# Reshaping a nanobody against a rice heat shock protein

Our target is the sHSP domain of the 23.2 kDa heat shock protein from Oryza sativa subsp. japonica.

Target sequence: DVAMLSMARVDWRETGDAHEVVVDVPGMRKEDLRVEVEDNRVLRISGERRREETTEQKGGGDHWHREERSYGRFWRQLRLPDNADLDSIAASLDNGVLTVRFRKLAPDQIKGPRVVGIASA

Starting nanobody: QVQLVETGGGLVQPGGSLRLSCTASGFTISDYYMRWVRQAPGKGLEWLSGIRGDIVILTYADSVKGRFTISRDNAKNTLYLQMNSLQPDDTAVYFCAASEAPPIDGDGSGGDPPYWGQGTQVTVSS

This is the structural model for those sequences.
Amino acid sequence: DVAMLSMARVDWRETGDAHEVVVDVPGMRKEDLRVEVEDNRVLRISGERRREETTEQKGGGDHWHREERSYGRFWRQLRLPDNADLDSIAASLDNGVLTVRFRKLAPDQIKGPRVVGIASA
Amino acid sequence: QVQLVETGGGLVQPGGSLRLSCTASGFTISDYYMRWVRQAPGKGLEWLSGIRGDIVILTYADSVKGRFTISRDNAKNTLYLQMNSLQPDDTAVYFCAASEAPPIDGDGSGGDPPYWGQGTQVTVSS
Repeated sequence: DVAMLSMARVDWRETGDAHEVVVDVPGMRKEDLRVEVEDNRVLRISGERRREETTEQKGGGDHWHREERSYGRFWRQLRLPDNADLDSIAASLDNGVLTVRFRKLAPDQIKGPRVVGIASA
Repeated sequence: QVQLVETGGGLVQPGGSLRLSCTASGFTISDYYMRWVRQAPGKGLEWLSGIRGDIVILTYADSVKGRFTISRDNAKNTLYLQMNSLQPDDTAVYFCAASEAPPIDGDGSGGDPPYWGQGTQVTVSS
């Protein structure tokens, strides 16, 4: 078996208040997908299409004339702009299209490392 | 009633690994922003990693990228932190925390996580 690793192709657009990154992920479900933010500056989108379990079935009698569907892991990294609001990152999946959206910070909101206060329980 | 219980801390040698668990009750963790935070002796709180959303969105602080992995098991309602390549400066009390839907300002300061575990001690020592 040969697992495939591929770099996903994305469309990235900026609107007045947000960024949207759009990736075609045909046939994949939510649990097959992962969105990671590394170093607070790198967005990684990844997914895995699992190989079907039965190339050969015990007692089944199936014969494959051709087995060419893709499987394995894909990924893409994008460097986030300095104005990305990392806490607003959201993802949705619709008809095999993954959309990752995040808002823009106003210029006076662009800061150094975040410090988050902890409320007492 | 929300409750978070951390387990899995302990003493480990440098370069070692630990897996922390945080079991939640009173809410469904997949509906919440779940986070790991640590506090080293005499230091402030350091946000490490978070996980949220049906399509999993993961965040990691620079200090732990590549070494720590956040995950969750929704069937067990449990959050995990796999910690690899541990070094002495990873010594801290580790907490899990939960907050409801993302706050408007995005940093949590105005609607800080109302739910915290009691913490679990991790000590990395030769």

Every structure and binding effect we discuss is inferred by computation rather than measured.

## 1. L58→I

We begin in the binder's CDR2, where L58 rests against target R34 and E36 and makes backbone hydrogen bonds with target V35 and V37. Carrying L58→I, the modelled complex appears less stable than that of the starting design, our current lead. No reliable pose emerges; perhaps branching next to the backbone fits this strand less well.

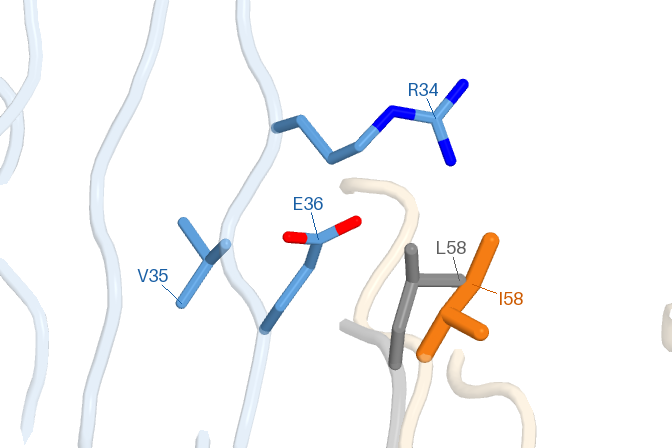
L58→I beside target R34, V35 and E36, with the old side chain gray, the new one orange and the target blue. These views use one predicted model apiece and draw its polar contacts as dashes; the text counts only contacts that most of the models share.

## 2. I55→F/G108→H/S109→F

CDR2's I55 nestles among target K30, L33, A91, S92, L93 and L98. In CDR3, G108 grazes target R114 and S109 has no lasting partner. These changes versus the current lead: weaker predicted binding. The binder's placement is uncertain. A ring may crowd position 55, but we cannot separate the three effects.

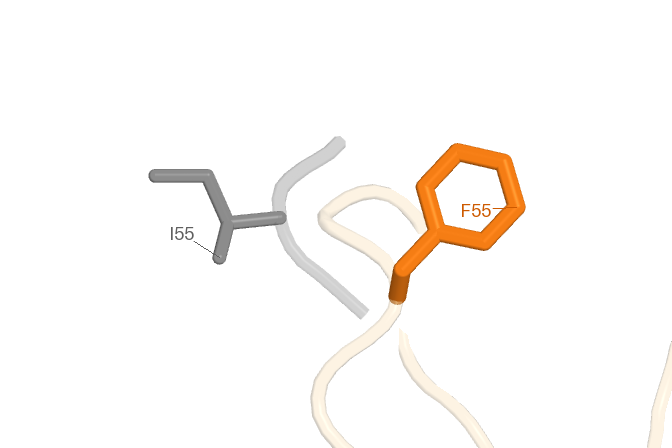
I55→F, with the old binder laid onto the new pose and no target residue near enough to draw.

## 3. D112→H/P113→F

Neither of these CDR3 residues touches the target consistently. With D112→H/P113→F present, the binder's hold is expected to loosen. We get no dependable pose, and the contacts do not explain the loss.

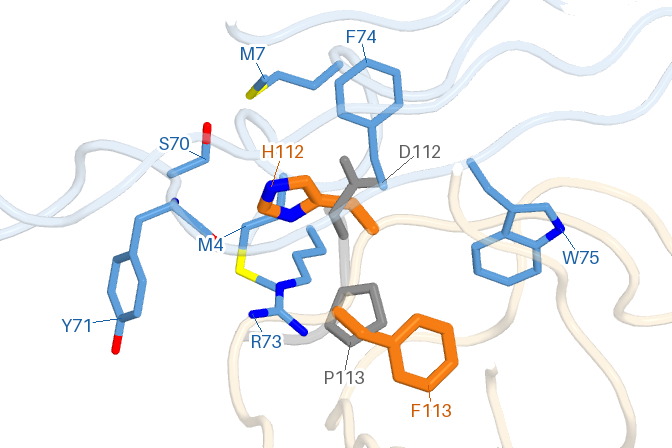
D112→H/P113→F near target M4, M7, Y71, F74 and W75, with the old binder overlaid on the new pose.

## 4. I57→L/D107→Y/D112→T

CDR2's I57 lies against target V35, I89, A90 and A91. In CDR3, D107 brushes target D87 and R114, while D112 has no regular contact. The thing to know about this trio is that it weakens the predicted interaction. The pose is unresolved. That hydrophobic patch may prefer isoleucine's shape, though either CDR3 change could be responsible.

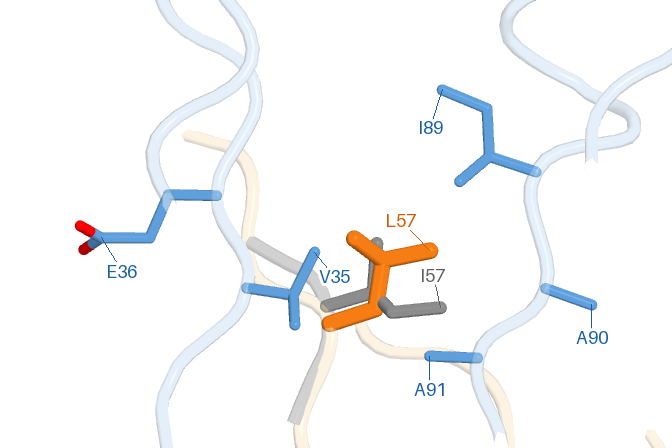
I57→L among target V35, E36, I89, A90 and A91.

## 5. R52→V/L58→I/D112→H

CDR2's R52 hydrogen-bonds to the backbone of target I89; we change it along with the strand-pairing L58 and the unengaged D112. Where does this set stand? It is predicted to underperform the current lead. No clear pose forms, and since L58→I already hurts alone, we learn little about the other two.

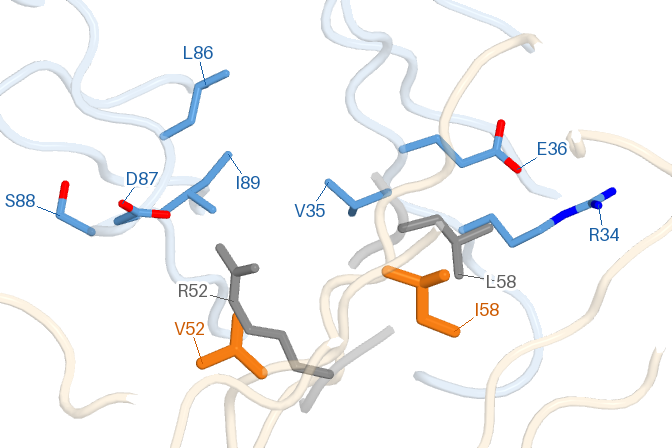
R52→V/L58→I with target R34 to E36 and L86 to I89.

## 6. L58→N/P102→K

Binder L58 covers target R34 and E36, and CDR3's P102 just reaches target D87. With L58→N/P102→K, the computed complex looks less stable than the current lead's. Its geometry is uncertain. Polar asparagine may be a poor substitute for leucine's packing, but the lysine could also contribute.

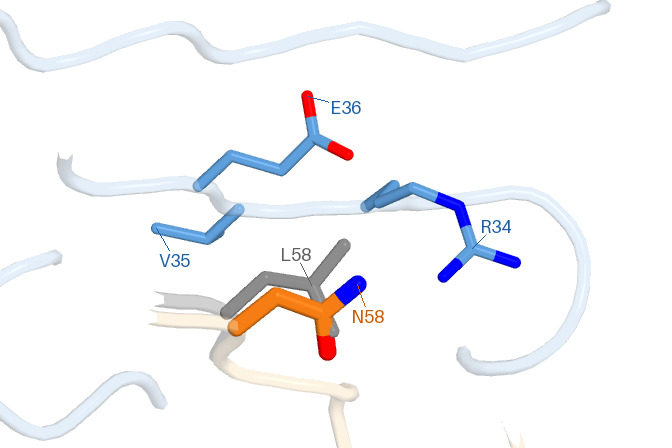
L58→N beside target R34, V35 and E36.

## 7. P103→R/G110→A

Now take two CDR3 residues, P103 and G110, both without a steady target partner. P103→R/G110→A against the current lead: far stronger predicted binding, so we carry both forward.

The pose shifts. Binder A110 meets target D87 and pairs with it backbone to backbone, while binder R103 only skims target A90. Binder Y33 also engages that aspartate, binder V37 reaches target V116, and a like-charge approach between binder D62 and target D39 disappears. Replacing rigid proline and flexible glycine plausibly lets the loop adopt a better-fitting shape, and the credit belongs to the pair.

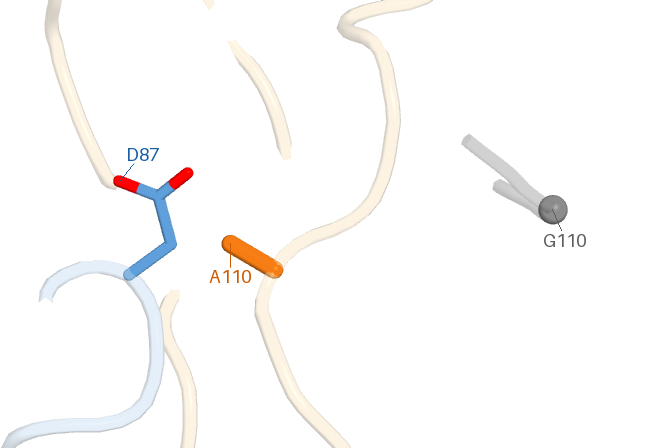
G110→A beside target D87, with the old binder superimposed on the new pose.

## 8. R52→F

In this lead, binder R52 leans on target I89 and hydrogen-bonds to the target backbone at L86 and I89. Provided R52→F is present, the hold is predicted to tighten, and this becomes the current lead.

F52 keeps the I89 contact without those bonds. Binder Y33 releases target D87, and binder T59 releases target V37. Why a gain despite these losses? Possibly an aromatic ring is cheaper to bury against isoleucine than a charged group.

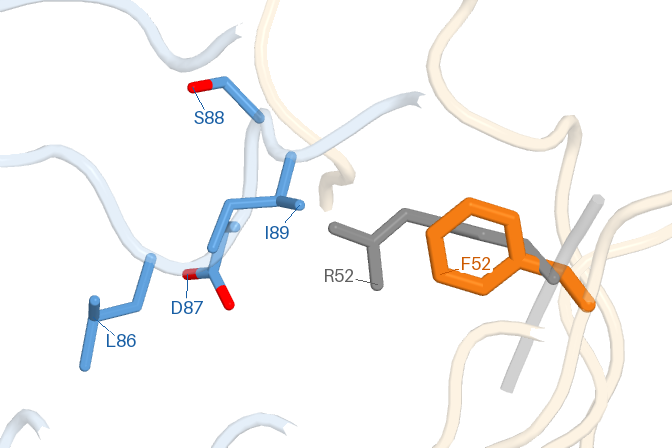
R52→F beside target L86, D87, S88 and I89.

## 9. L58→A

Here we shorten the binder side chain lying across target R34 and E36. What matters about L58→A is that it weakens the modelled interaction. The backbone bonds survive, but the side-chain packing goes, the pose shifts, and binder I55 and I57 lose target L33 and V35, respectively. Leucine probably steadies the strand by covering the carbon stems of those charged target residues.

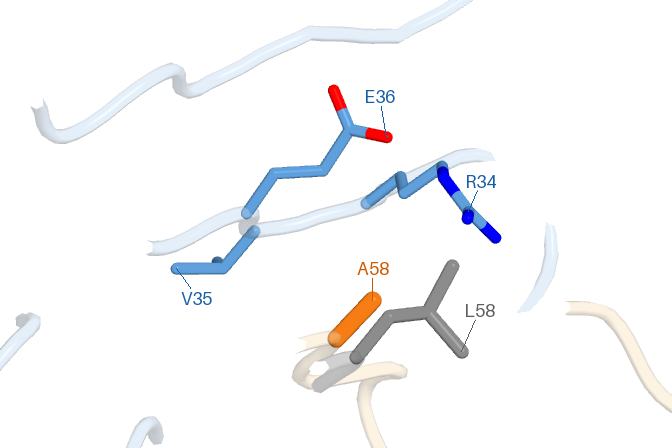
L58→A next to target R34, V35 and E36.

## 10. R103→P/A110→G

Binder R103 grazes target A90, and binder A110 bonds to target D87. We restore both starting residues while keeping F52. Their predicted standing: far below the current lead. No trustworthy pose remains, supporting the idea that R103 and A110 together organize CDR3.

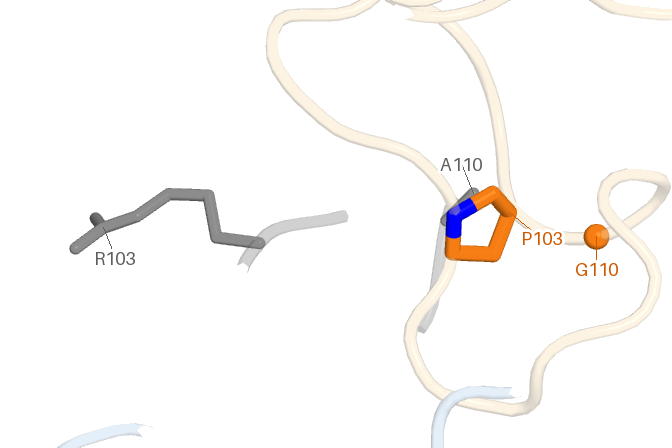
R103→P/A110→G, with the old binder laid onto the new pose and no target residue within drawing distance.

## 11. L58→T/I104→F

Binder L58 contacts target R34 and E36, while CDR3's I104 sits on target A90, A91, S92, T99 and R101. Carrying L58→T/I104→F, the complex is predicted to be less stable than the current lead's.

T58 retains only the backbone bonds. In a shifted pose, F104 lies against target A18, R101, F102 and R103, with a backbone hydrogen bond to the last. Either lost strand packing or the relocated ring could explain the decline.

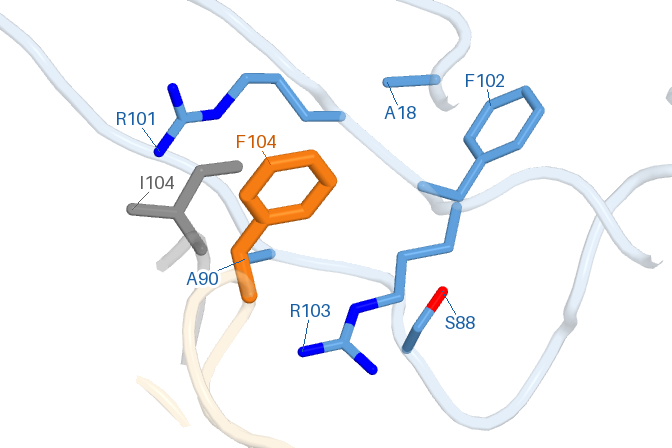
I104→F near target A18, R101, F102 and R103, with the old binder overlaid on the new pose.

## 12. R103→S/I104→F/A110→G

Within CDR3, R103 brushes target A90, I104 occupies the patch around it, and A110 pairs with target D87. This combination versus the current lead: far weaker computed binding.

S103 skims target A90 and R101. F104 stays on the patch and adds a backbone bond to target R101, but G110 loses its bond and hardly reaches target D87. Losing that anchor is a plausible cause, though it is not isolated here.

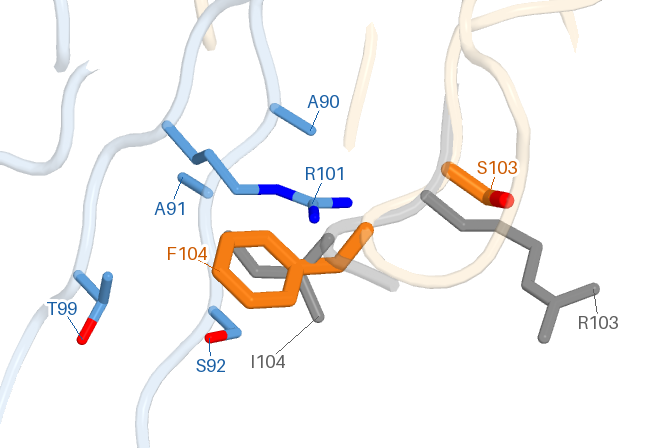
R103→S/I104→F with target A90, A91, S92, T99 and R101.

## 13. L58→I/R103→S/G106→S

Binder L58 rests on target R34 and E36; CDR3's R103 and G106 lightly touch target A90 and R103, respectively. With these three changes in place, the predicted hold loosens.

I58 keeps only its backbone bonds, and both serines make glancing contacts. Binder I104 loses target A91, and binder D107 approaches the like-charged target D17. Reduced packing and repulsion may both count.

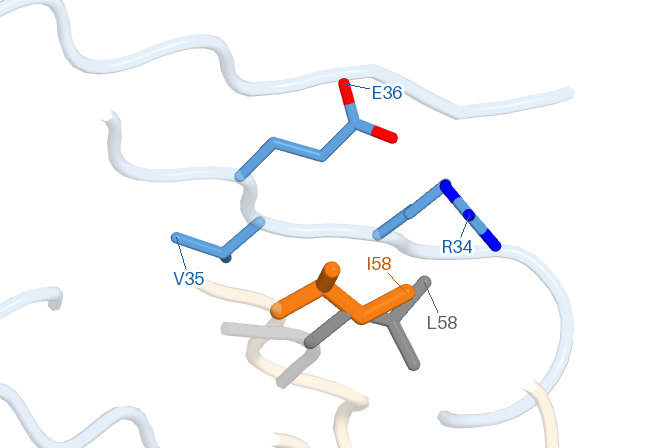
L58→I alongside target R34, V35 and E36.

## 14. L58→I/I104→M/S109→K

Binder L58 again covers target R34 and E36, and binder I104 the patch around target A90. CDR3's S109 hydrogen-bonds to target D85 and touches target D87 and S88. The thing to know about this set is that it slightly strengthens the predicted interaction, so all three changes enter the current lead.

M104 keeps the patch and adds a backbone bond to target R101, as does binder R103. K109 preserves its packing and forms a salt bridge with target D85. Meanwhile, I58 keeps only backbone bonds, and binder D54 trades its salt bridge with target K30 for packing. Flexible methionine and complementary charge may narrowly outweigh a cost at position 58.

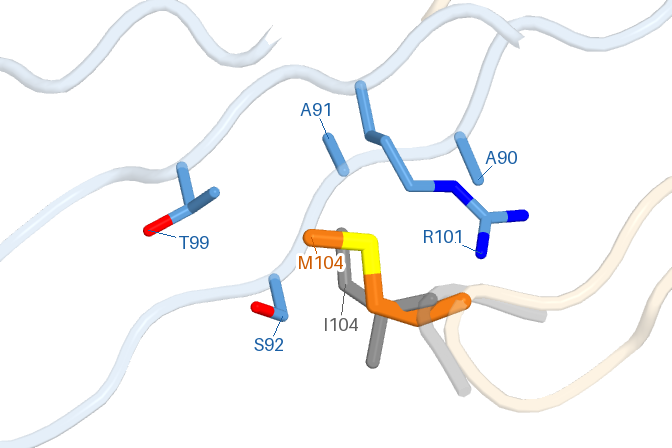
I104→M among target A90, A91, S92, T99 and R101.

## 15. M104→F

Binder M104 spans target A90, A91, S92, T99 and R101, with a backbone bond to the last. How does M104→F stand? It underperforms the current lead in the prediction. The pose shifts, that bond goes, and the ring settles against target A18, R101, F102 and R103. Framework contacts with target R114, V116 and I118 are lost too. A rigid ring seems harder to accommodate, although design 12 shows it can occupy the patch.

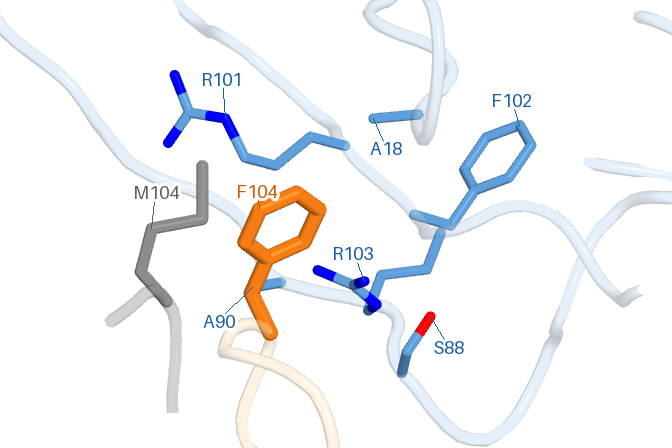
M104→F near target A18, R101, F102 and R103, with the old binder superimposed on the new pose.

## 16. I58→L/R103→P/M104→F

Binder I58 pairs with target V35 and V37, while binder R103 and M104 both make backbone bonds to target R101. Carrying these changes, the modelled complex appears far less stable than the current lead's.

L58 regains target R34 and E36, but P103 has no stable contact, F104 moves toward target F102, and both bonds to target R101 vanish. The drop exceeds that for M104→F alone, perhaps because proline restricts the loop and cannot donate a backbone hydrogen bond.

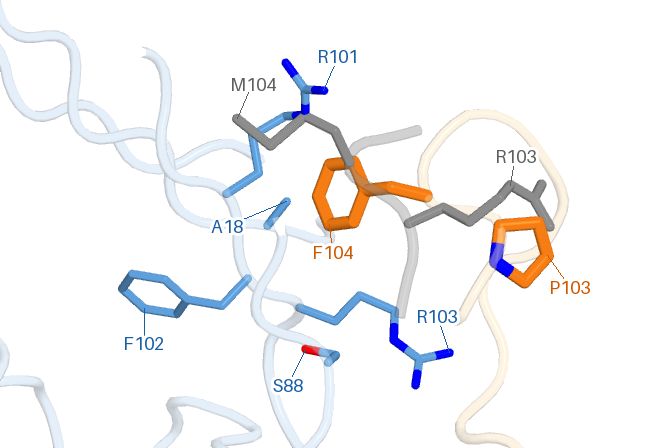
R103→P/M104→F near target A18, S88 and R101 to R103, with the old binder laid onto the new pose.

## 17. I55→T

Binder I55 is surrounded by target K30, A91, S92, L93 and L98. I55→T versus the current lead: far weaker predicted binding. No convincing pose is found. Smaller, polar threonine probably underfills this largely hydrophobic pocket and brings a hydroxyl that is costly to bury.

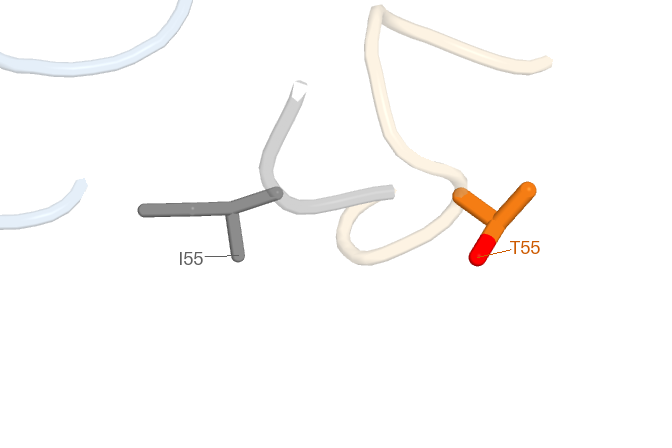
I55→T, with the old binder overlaid on the new pose and no target residue close enough to show.

## What the target asks of a binder

Design 14 is the best overall, with far better predicted binding than the start. It carries R52→F/L58→I/P103→R/I104→M/S109→K/G110→A.

Final sequence: QVQLVETGGGLVQPGGSLRLSCTASGFTISDYYMRWVRQAPGKGLEWLSGIFGDIVIITYADSVKGRFTISRDNAKNTLYLQMNSLQPDDTAVYFCAASEAPRMDGDGKAGDPPYWGQGTQVTVSS

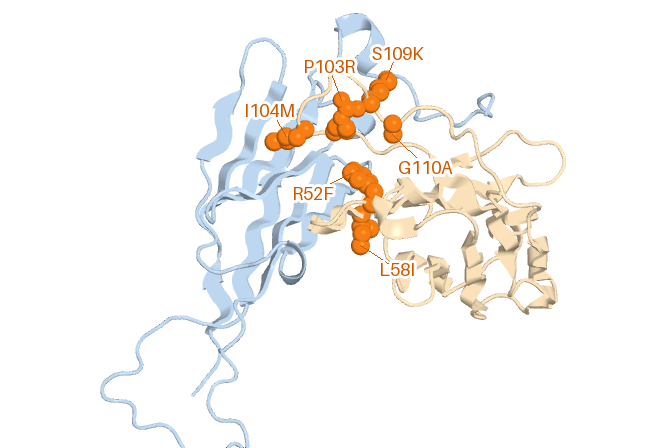
The whole final complex, with the target pale blue, the binder pale orange and side chains that differ from the start as orange spheres.

The predictions favor a CDR2 that pairs its backbone with target V35 and V37 and presents hydrophobic side chains: phenylalanine at 52 and isoleucine at 55 and 57. At binder position 58, leucine beats isoleucine and alanine as single changes; isoleucine survives only in combination.

In CDR3, they favor R103 together with A110, an aliphatic or methionine side chain at 104 and, more tentatively, a positive charge at 109 facing target D85. Binder V37, L45, W47 and D112 to W116 complete the interface along the target's C-terminal stretch.

They argue against threonine at binder position 55, small side chains at 58, phenylalanine at 104, and the pairing of proline at 103 with glycine at 110.